Q: What is the target?

A: It is ThiS, a small sulfur carrier protein, from an endosymbiont of Galathealinum brachiosum. The site spans strand residues, nearby loops, a short helix and the glycine-rich tail. Nothing here is measured: every structure and outcome is a prediction.

Q: The target sequence is: MKIHLNGKEINISIETTLLQLIADQGFAGKRLAAEVNHEIIPKAEHTHYKLKEQDRVEIVHAIGGG

The starting minibinder, our first working design, is: SSATARVRARRAADGVDFDVTVTERRRGEPPRRRDYRMTRDQLLRLLDLLGGLSPAELDALDPDRGTSASFTIPRPSIAAKVPALIEQILAQQ

Co-folded model of the target and the binder:
């Protein structure tokens, strides 16, 4: 199925979760915010959040520092 | 636009809470500053959404020294939602 990640169309497997997308795109272990269709998805929900055809996903690294 | 949150621990009657200052910056406009007070549990809910500080980093803040930590959300769509997210969390008590 096709989705939009950070403004770029990509193909992913059916039943891909947001956590799987984050890991597959190289964001695993990073401090990030994830937004799907203009809604920020809490980290606790990433494991169960199933992506759908044409979802608009924004993943951003939250930049920390003292 | 971007949003920066600065978190400072402070001593409270029943432990430690946090002063959270959010500064939103838009090109061509002066920064907009909002100040919030959040309990540890409220702030952890915010951090679960935004990922800016770990729980360990939050707990390392020293209310007796007034230490602080900050993080920045550099993506406009998410940055614009930060004040509303905090206000929703505070309203849930």

In the binder, Ser70 forms a backbone hydrogen bond with target Gly65, and Leu85 grazes target Ile40. Would S70A with L85Y strengthen the grip?

A: No, the predicted grip weakens, and the mutant has no reliable pose. Alanine keeps the backbone bonding groups, so that contact offers no explanation, and either change could be responsible.

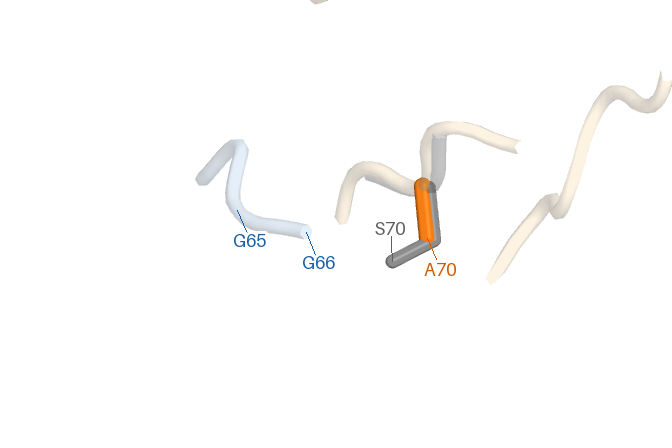
S70A overlaid on the earlier pose near target Gly65 and Gly66, with the old side chain gray, the new one orange and target residues blue. The close-ups each come from a single predicted structure, whose polar contacts are dashed; the text goes by what most predictions agree on, which may be fewer bonds.

Q: Binder Thr72 bonds backbone to backbone with target Ile63, and Ser77 hydrogen-bonds to target Glu35. How does T72F with S77D affect binding?

A: It erodes predicted binding, leaving the pose uncertain. Aspartate may repel Glu35, or phenylalanine may suit the strand less well.

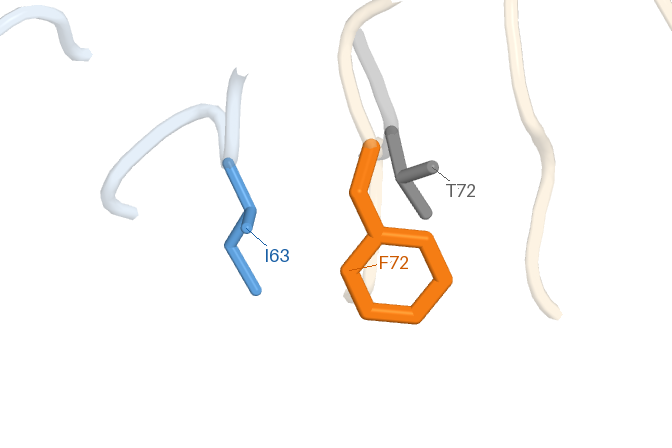
T72F overlaid on the earlier pose beside target Ile63.

Q: Binder Pro74 rests against target Val60 and Ile63, while Lys81 forms a salt bridge with target Glu35 and leans on Ile40. True or false: the P74R, K81R mutant binds less tightly than the working design.

A: True, as predicted, and no dependable pose emerges. Position 81 stays positive, so arginine's shape there or the new charge at 74 may be the trouble.

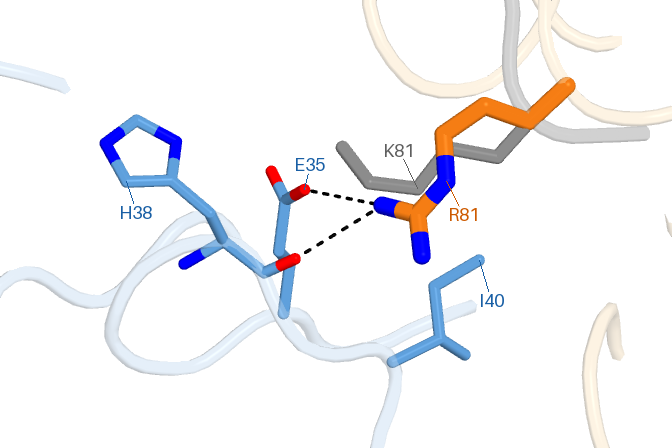
K81R with target Glu35, His38 and Ile40.

Q: What's the binding outcome of S77D alone, replacing the serine that bonds to target Glu35?

A: A predicted reduction, with no settled pose. This change is enough to hurt, plausibly because a short acidic side chain holds its charge close to Glu35.

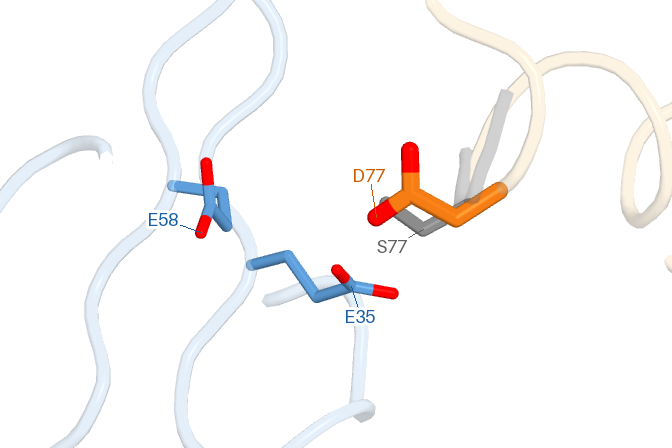
S77D with target Glu35 and Glu58.

Q: Binder Leu50 lightly brushes target Leu32, Ala33, Ile40 and Ala62. Would L50F strengthen the grip?

A: No, the modelled grip weakens and the placement becomes doubtful. The patch is nonpolar, but a rigid ring may not fit it.

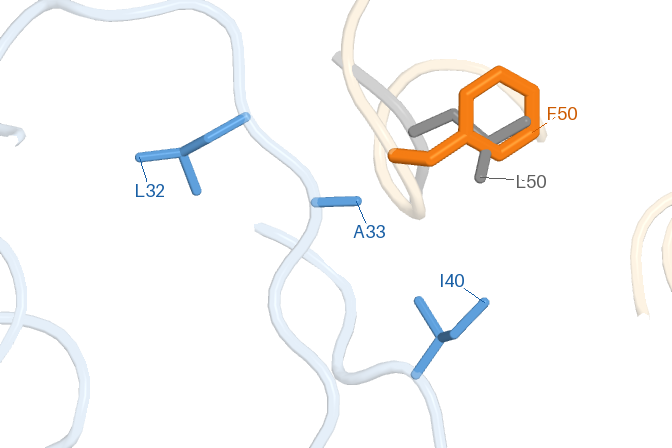
L50F overlaid on the earlier pose near target Leu32, Ala33 and Ile40.

Q: Binder Leu49, on the first helix, lies against target Ile40 and Pro42. What does L49K do to binding?

A: It erodes predicted binding, with no trustworthy pose. A flexible, charged side chain is probably a poor cover for these nonpolar residues.

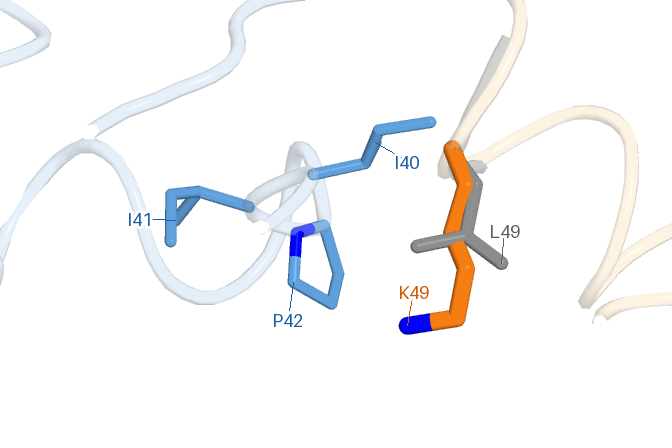
L49K overlaid on the earlier pose near target Ile40, Ile41 and Pro42.

Q: Binder Leu50 skims the patch around target Ala33 and Ile40, and Phe71 skims target Ile63 and Gly64. True or false: L50V with F71L binds less tightly.

A: True, by prediction, and the pose is unresolved. Both side chains shrink, which might loosen the binder's own packing, though neither change is isolated.

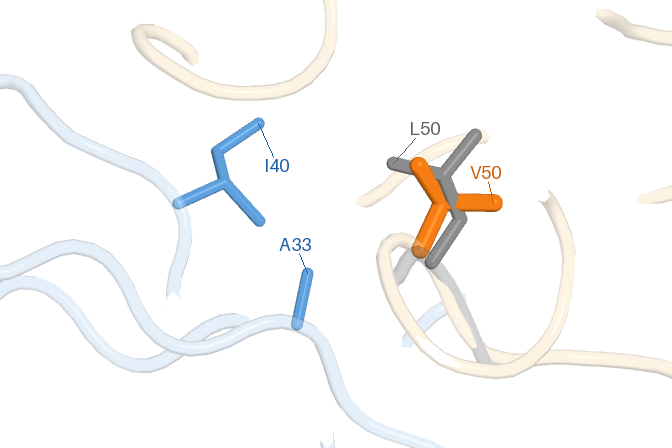
L50V overlaid on the earlier pose near target Ala33 and Ile40.

Q: Binder Gly52 just reaches target Arg31 and Ala62, and Phe71 just reaches target Ile63 and Gly64. What's the outcome of G52A with F71R?

A: A computed reduction, without a credible pose. Such faint contacts explain little; the loop may need glycine's flexibility, or the strand its aromatic ring.

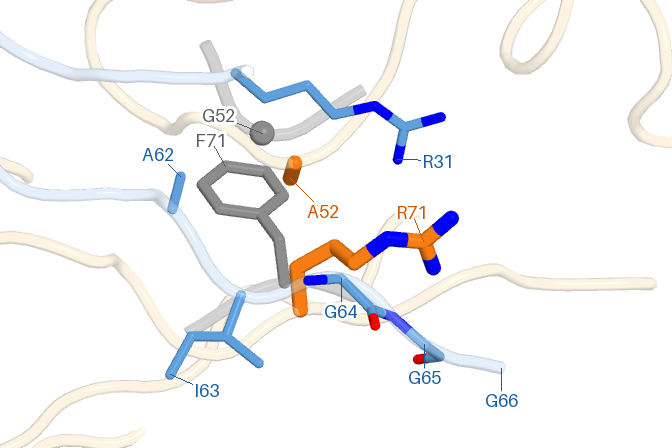
F71R and G52A overlaid on the earlier pose near target Arg31, Ala62 and Ile63 through Gly66.

Q: Binder Leu49 covers target Ile40 and Pro42. Would L49H strengthen the grip?

A: Yes, predicted binding strengthens greatly, and this becomes the working design. His49 covers the same residues, while binder Ile78 loses touch with target Val60, so the contacts alone don't explain the gain. A flat, mostly uncharged ring may fit against the proline better than leucine or lysine.

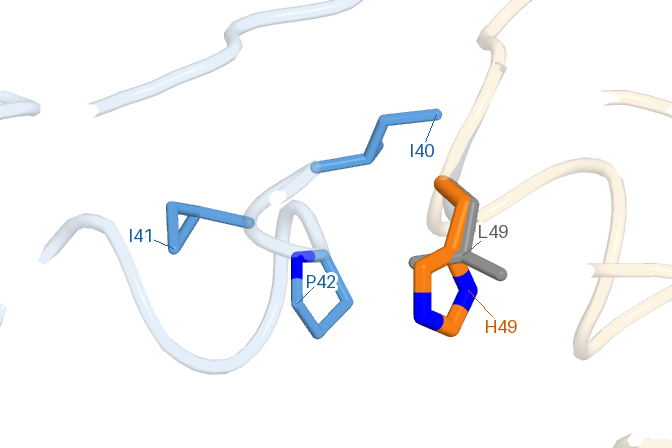
L49H with target Ile40, Ile41 and Pro42.

Q: Binder Ser77 hydrogen-bonds to target Glu35. How does S77E affect binding?

A: It sharply erodes predicted binding, and the pose becomes unreliable. In this setting, an acid near Glu35 may find nothing to offset the repulsion.

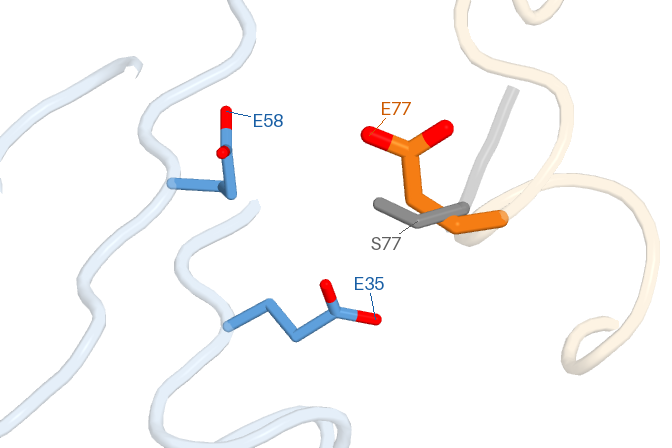
S77E with target Glu35 and Glu58.

Q: Binder Arg75 forms a salt bridge with target Glu58 and lies on Val60, while Leu85 grazes target Ile40. True or false: R75S with L85F binds less tightly.

A: True, it is expected to bind less tightly. Ser75 hydrogen-bonds to Glu58 and still meets Val60, but Phe85 makes no lasting target contact. The smaller side chain at 75 or the ring at 85 could be the cost.

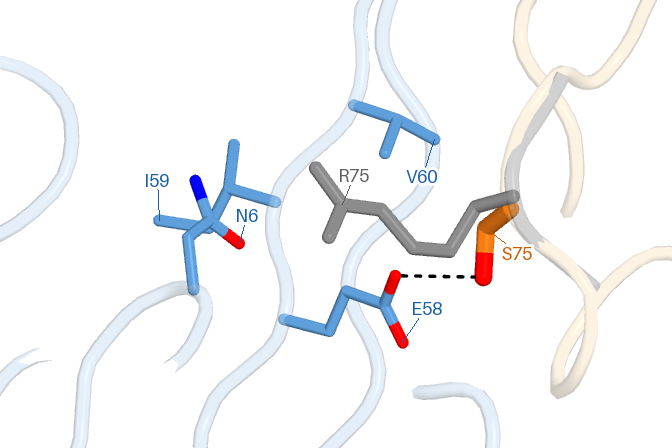
R75S with target Asn6, Glu58, Ile59 and Val60.

Q: Binder Ser68 and Ala69 both brush target Gly66. What's the outcome of S68T with A69Q?

A: No meaningful predicted shift, so the working design stays. Gln69 sits more fully against Gly66, while Thr68 still only brushes it. A terminal glycine probably offers little to hold.

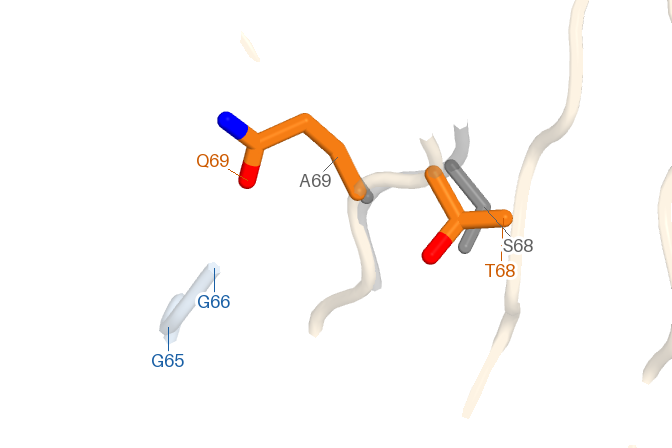
A69Q and S68T with target Gly65 and Gly66.

Q: Binder Pro74 rests on target Val60 and Ile63, and Arg75 pairs with target Glu58 while touching Val60. Would P74A with R75M strengthen the grip?

A: Yes, predicted binding strengthens, and both changes join the working design. Ala74 only grazes Val60, and Met75 lies along Glu58 and Val60, so the salt bridge is dispensable here. Methionine may suit that surface, or losing proline may relax the loop.

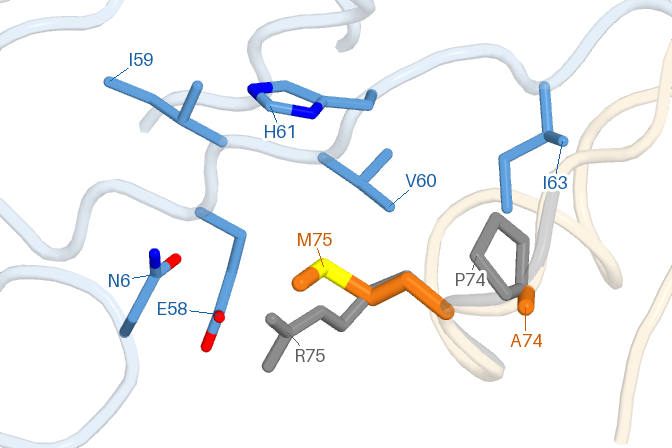
R75M and P74A with target Asn6, Glu58 through His61, and Ile63.

Q: Binder Ser70 has its backbone bond to target Gly65, and Lys81 pairs with target Glu35 while touching His38 and Ile40. What does S70A with K81R do?

A: It severely erodes predicted binding, leaving no convincing pose. Each change has now appeared in different losing pairs but never alone, so both are suspect and neither is proven harmful.

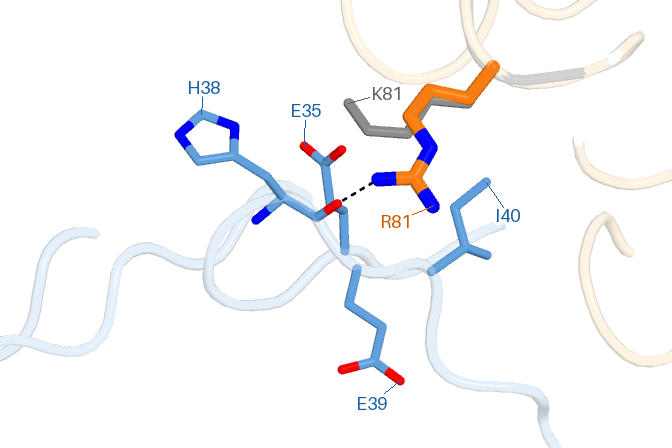
K81R with target Glu35, His38, Glu39 and Ile40.

Q: Binder Ser77 still bonds to target Glu35. True or false: with Ala74 and Met75 present, S77E binds less tightly than the working design.

A: False; predicted binding is roughly equal, and the change is not kept. Glu77 presses against the like-charged Glu35 but hydrogen-bonds to target His38. Binder Lys81 trades its packing on His38 and Ile40 for a bond to the His38 backbone. The altered loop may let glutamate reach a partner that offsets the repulsion.

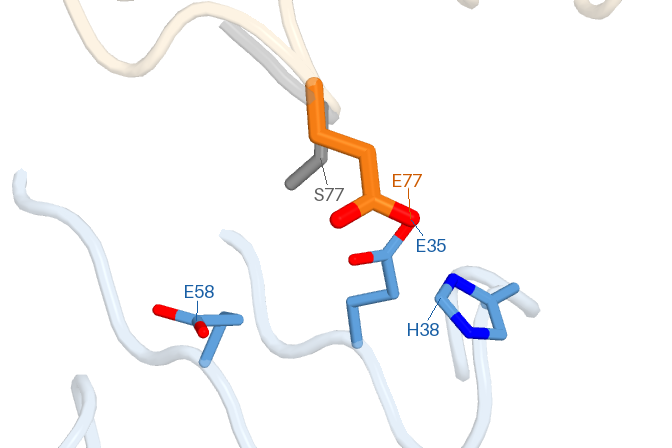
S77E with target Glu35, His38 and Glu58.

Q: Binder His49 covers target Ile40 and Pro42, and Glu57 forms a salt bridge with target Arg31. What's the outcome of H49L with E57D?

A: A predicted reduction. Leu49 keeps the same partners, but Asp57, perhaps too short, holds no steady target contact. Binder Ile78 also leaves target Ile40, and Lys81 stops packing against target His38. This fits the earlier preference for histidine, though the lost salt bridge may contribute.

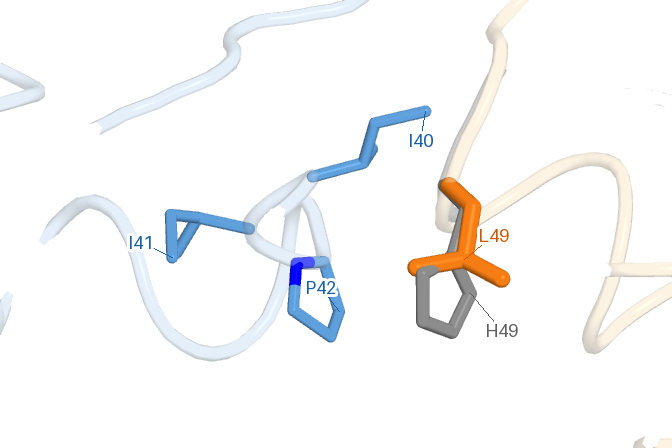
H49L with target Ile40, Ile41 and Pro42.

Q: Binder Met75 lies along target Glu58 and Val60, and Ser77 bonds to target Glu35. Would M75H with S77E strengthen the grip?

A: Yes, the predicted grip strengthens, and both are kept. His75 preserves the packing and adds a hydrogen bond to Glu58. Glu77 still crowds Glu35, but bonds to target His38 and forms a salt bridge with target Arg56. Binder Lys81 swaps packing on His38 for a bond to its backbone. Since S77E alone made little difference to this working design, His75 probably tips the balance, directly or by helping Glu77 reach Arg56.

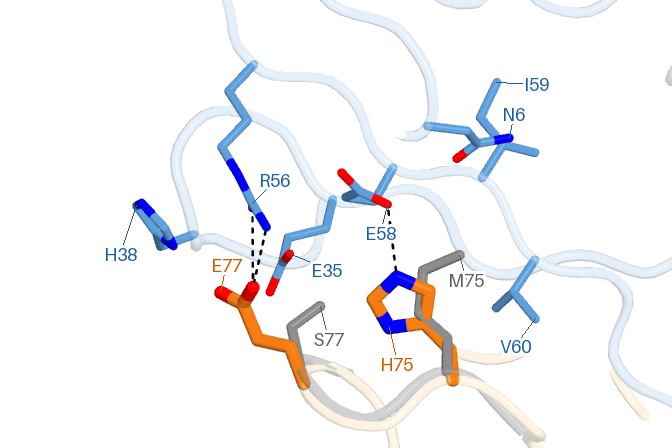
M75H and S77E with target Asn6, Glu35, His38, Arg56 and Glu58 through Val60.

Q: Which design is best overall?

A: That mutant, which differs from the start by L49H, P74A, R75H and S77E. It is predicted to bind far better than the start, with a confidently modelled interface.

Its sequence is: SSATARVRARRAADGVDFDVTVTERRRGEPPRRRDYRMTRDQLLRLLDHLGGLSPAELDALDPDRGTSASFTIAHPEIAAKVPALIEQILAQQ

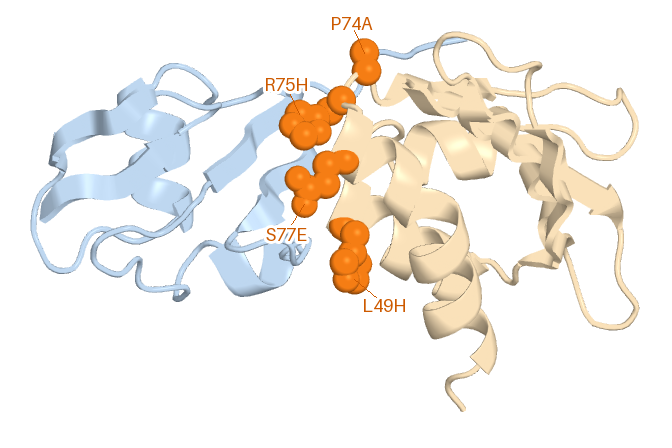
The whole final complex, with the target pale blue, the binder pale orange and side chains that differ from the start as orange spheres.

Q: What does this target want from a binder?

A: The predictions favor histidine at binder position 49, over target Ile40 and Pro42. At 75, alongside Ala74, they favor a side chain that both covers target Val60 and hydrogen-bonds to Glu58, as histidine does. Glutamate at 77 appears acceptable when it can reach target His38, and features in the best design, where it also reaches Arg56.

The rest of the modelled interface uses backbone bonds from binder Asp48, Ser70 and Thr72 to target Lys43, Gly65 and Ile63, respectively. Nonpolar binder Ile73 covers target Ala62, and Ile78 covers Ala33 and Glu35. Binder Glu57 and Lys81 supply opposite charges for target Arg31 and Glu35.

The predictions disfavor lysine at 49, phenylalanine at 50 and an acid at 77 with no compensating partner. Changes at binder positions 52, 57, 70, 71, 72, 81 and 85 lose only as members of pairs, so they call for caution without being individually ruled out.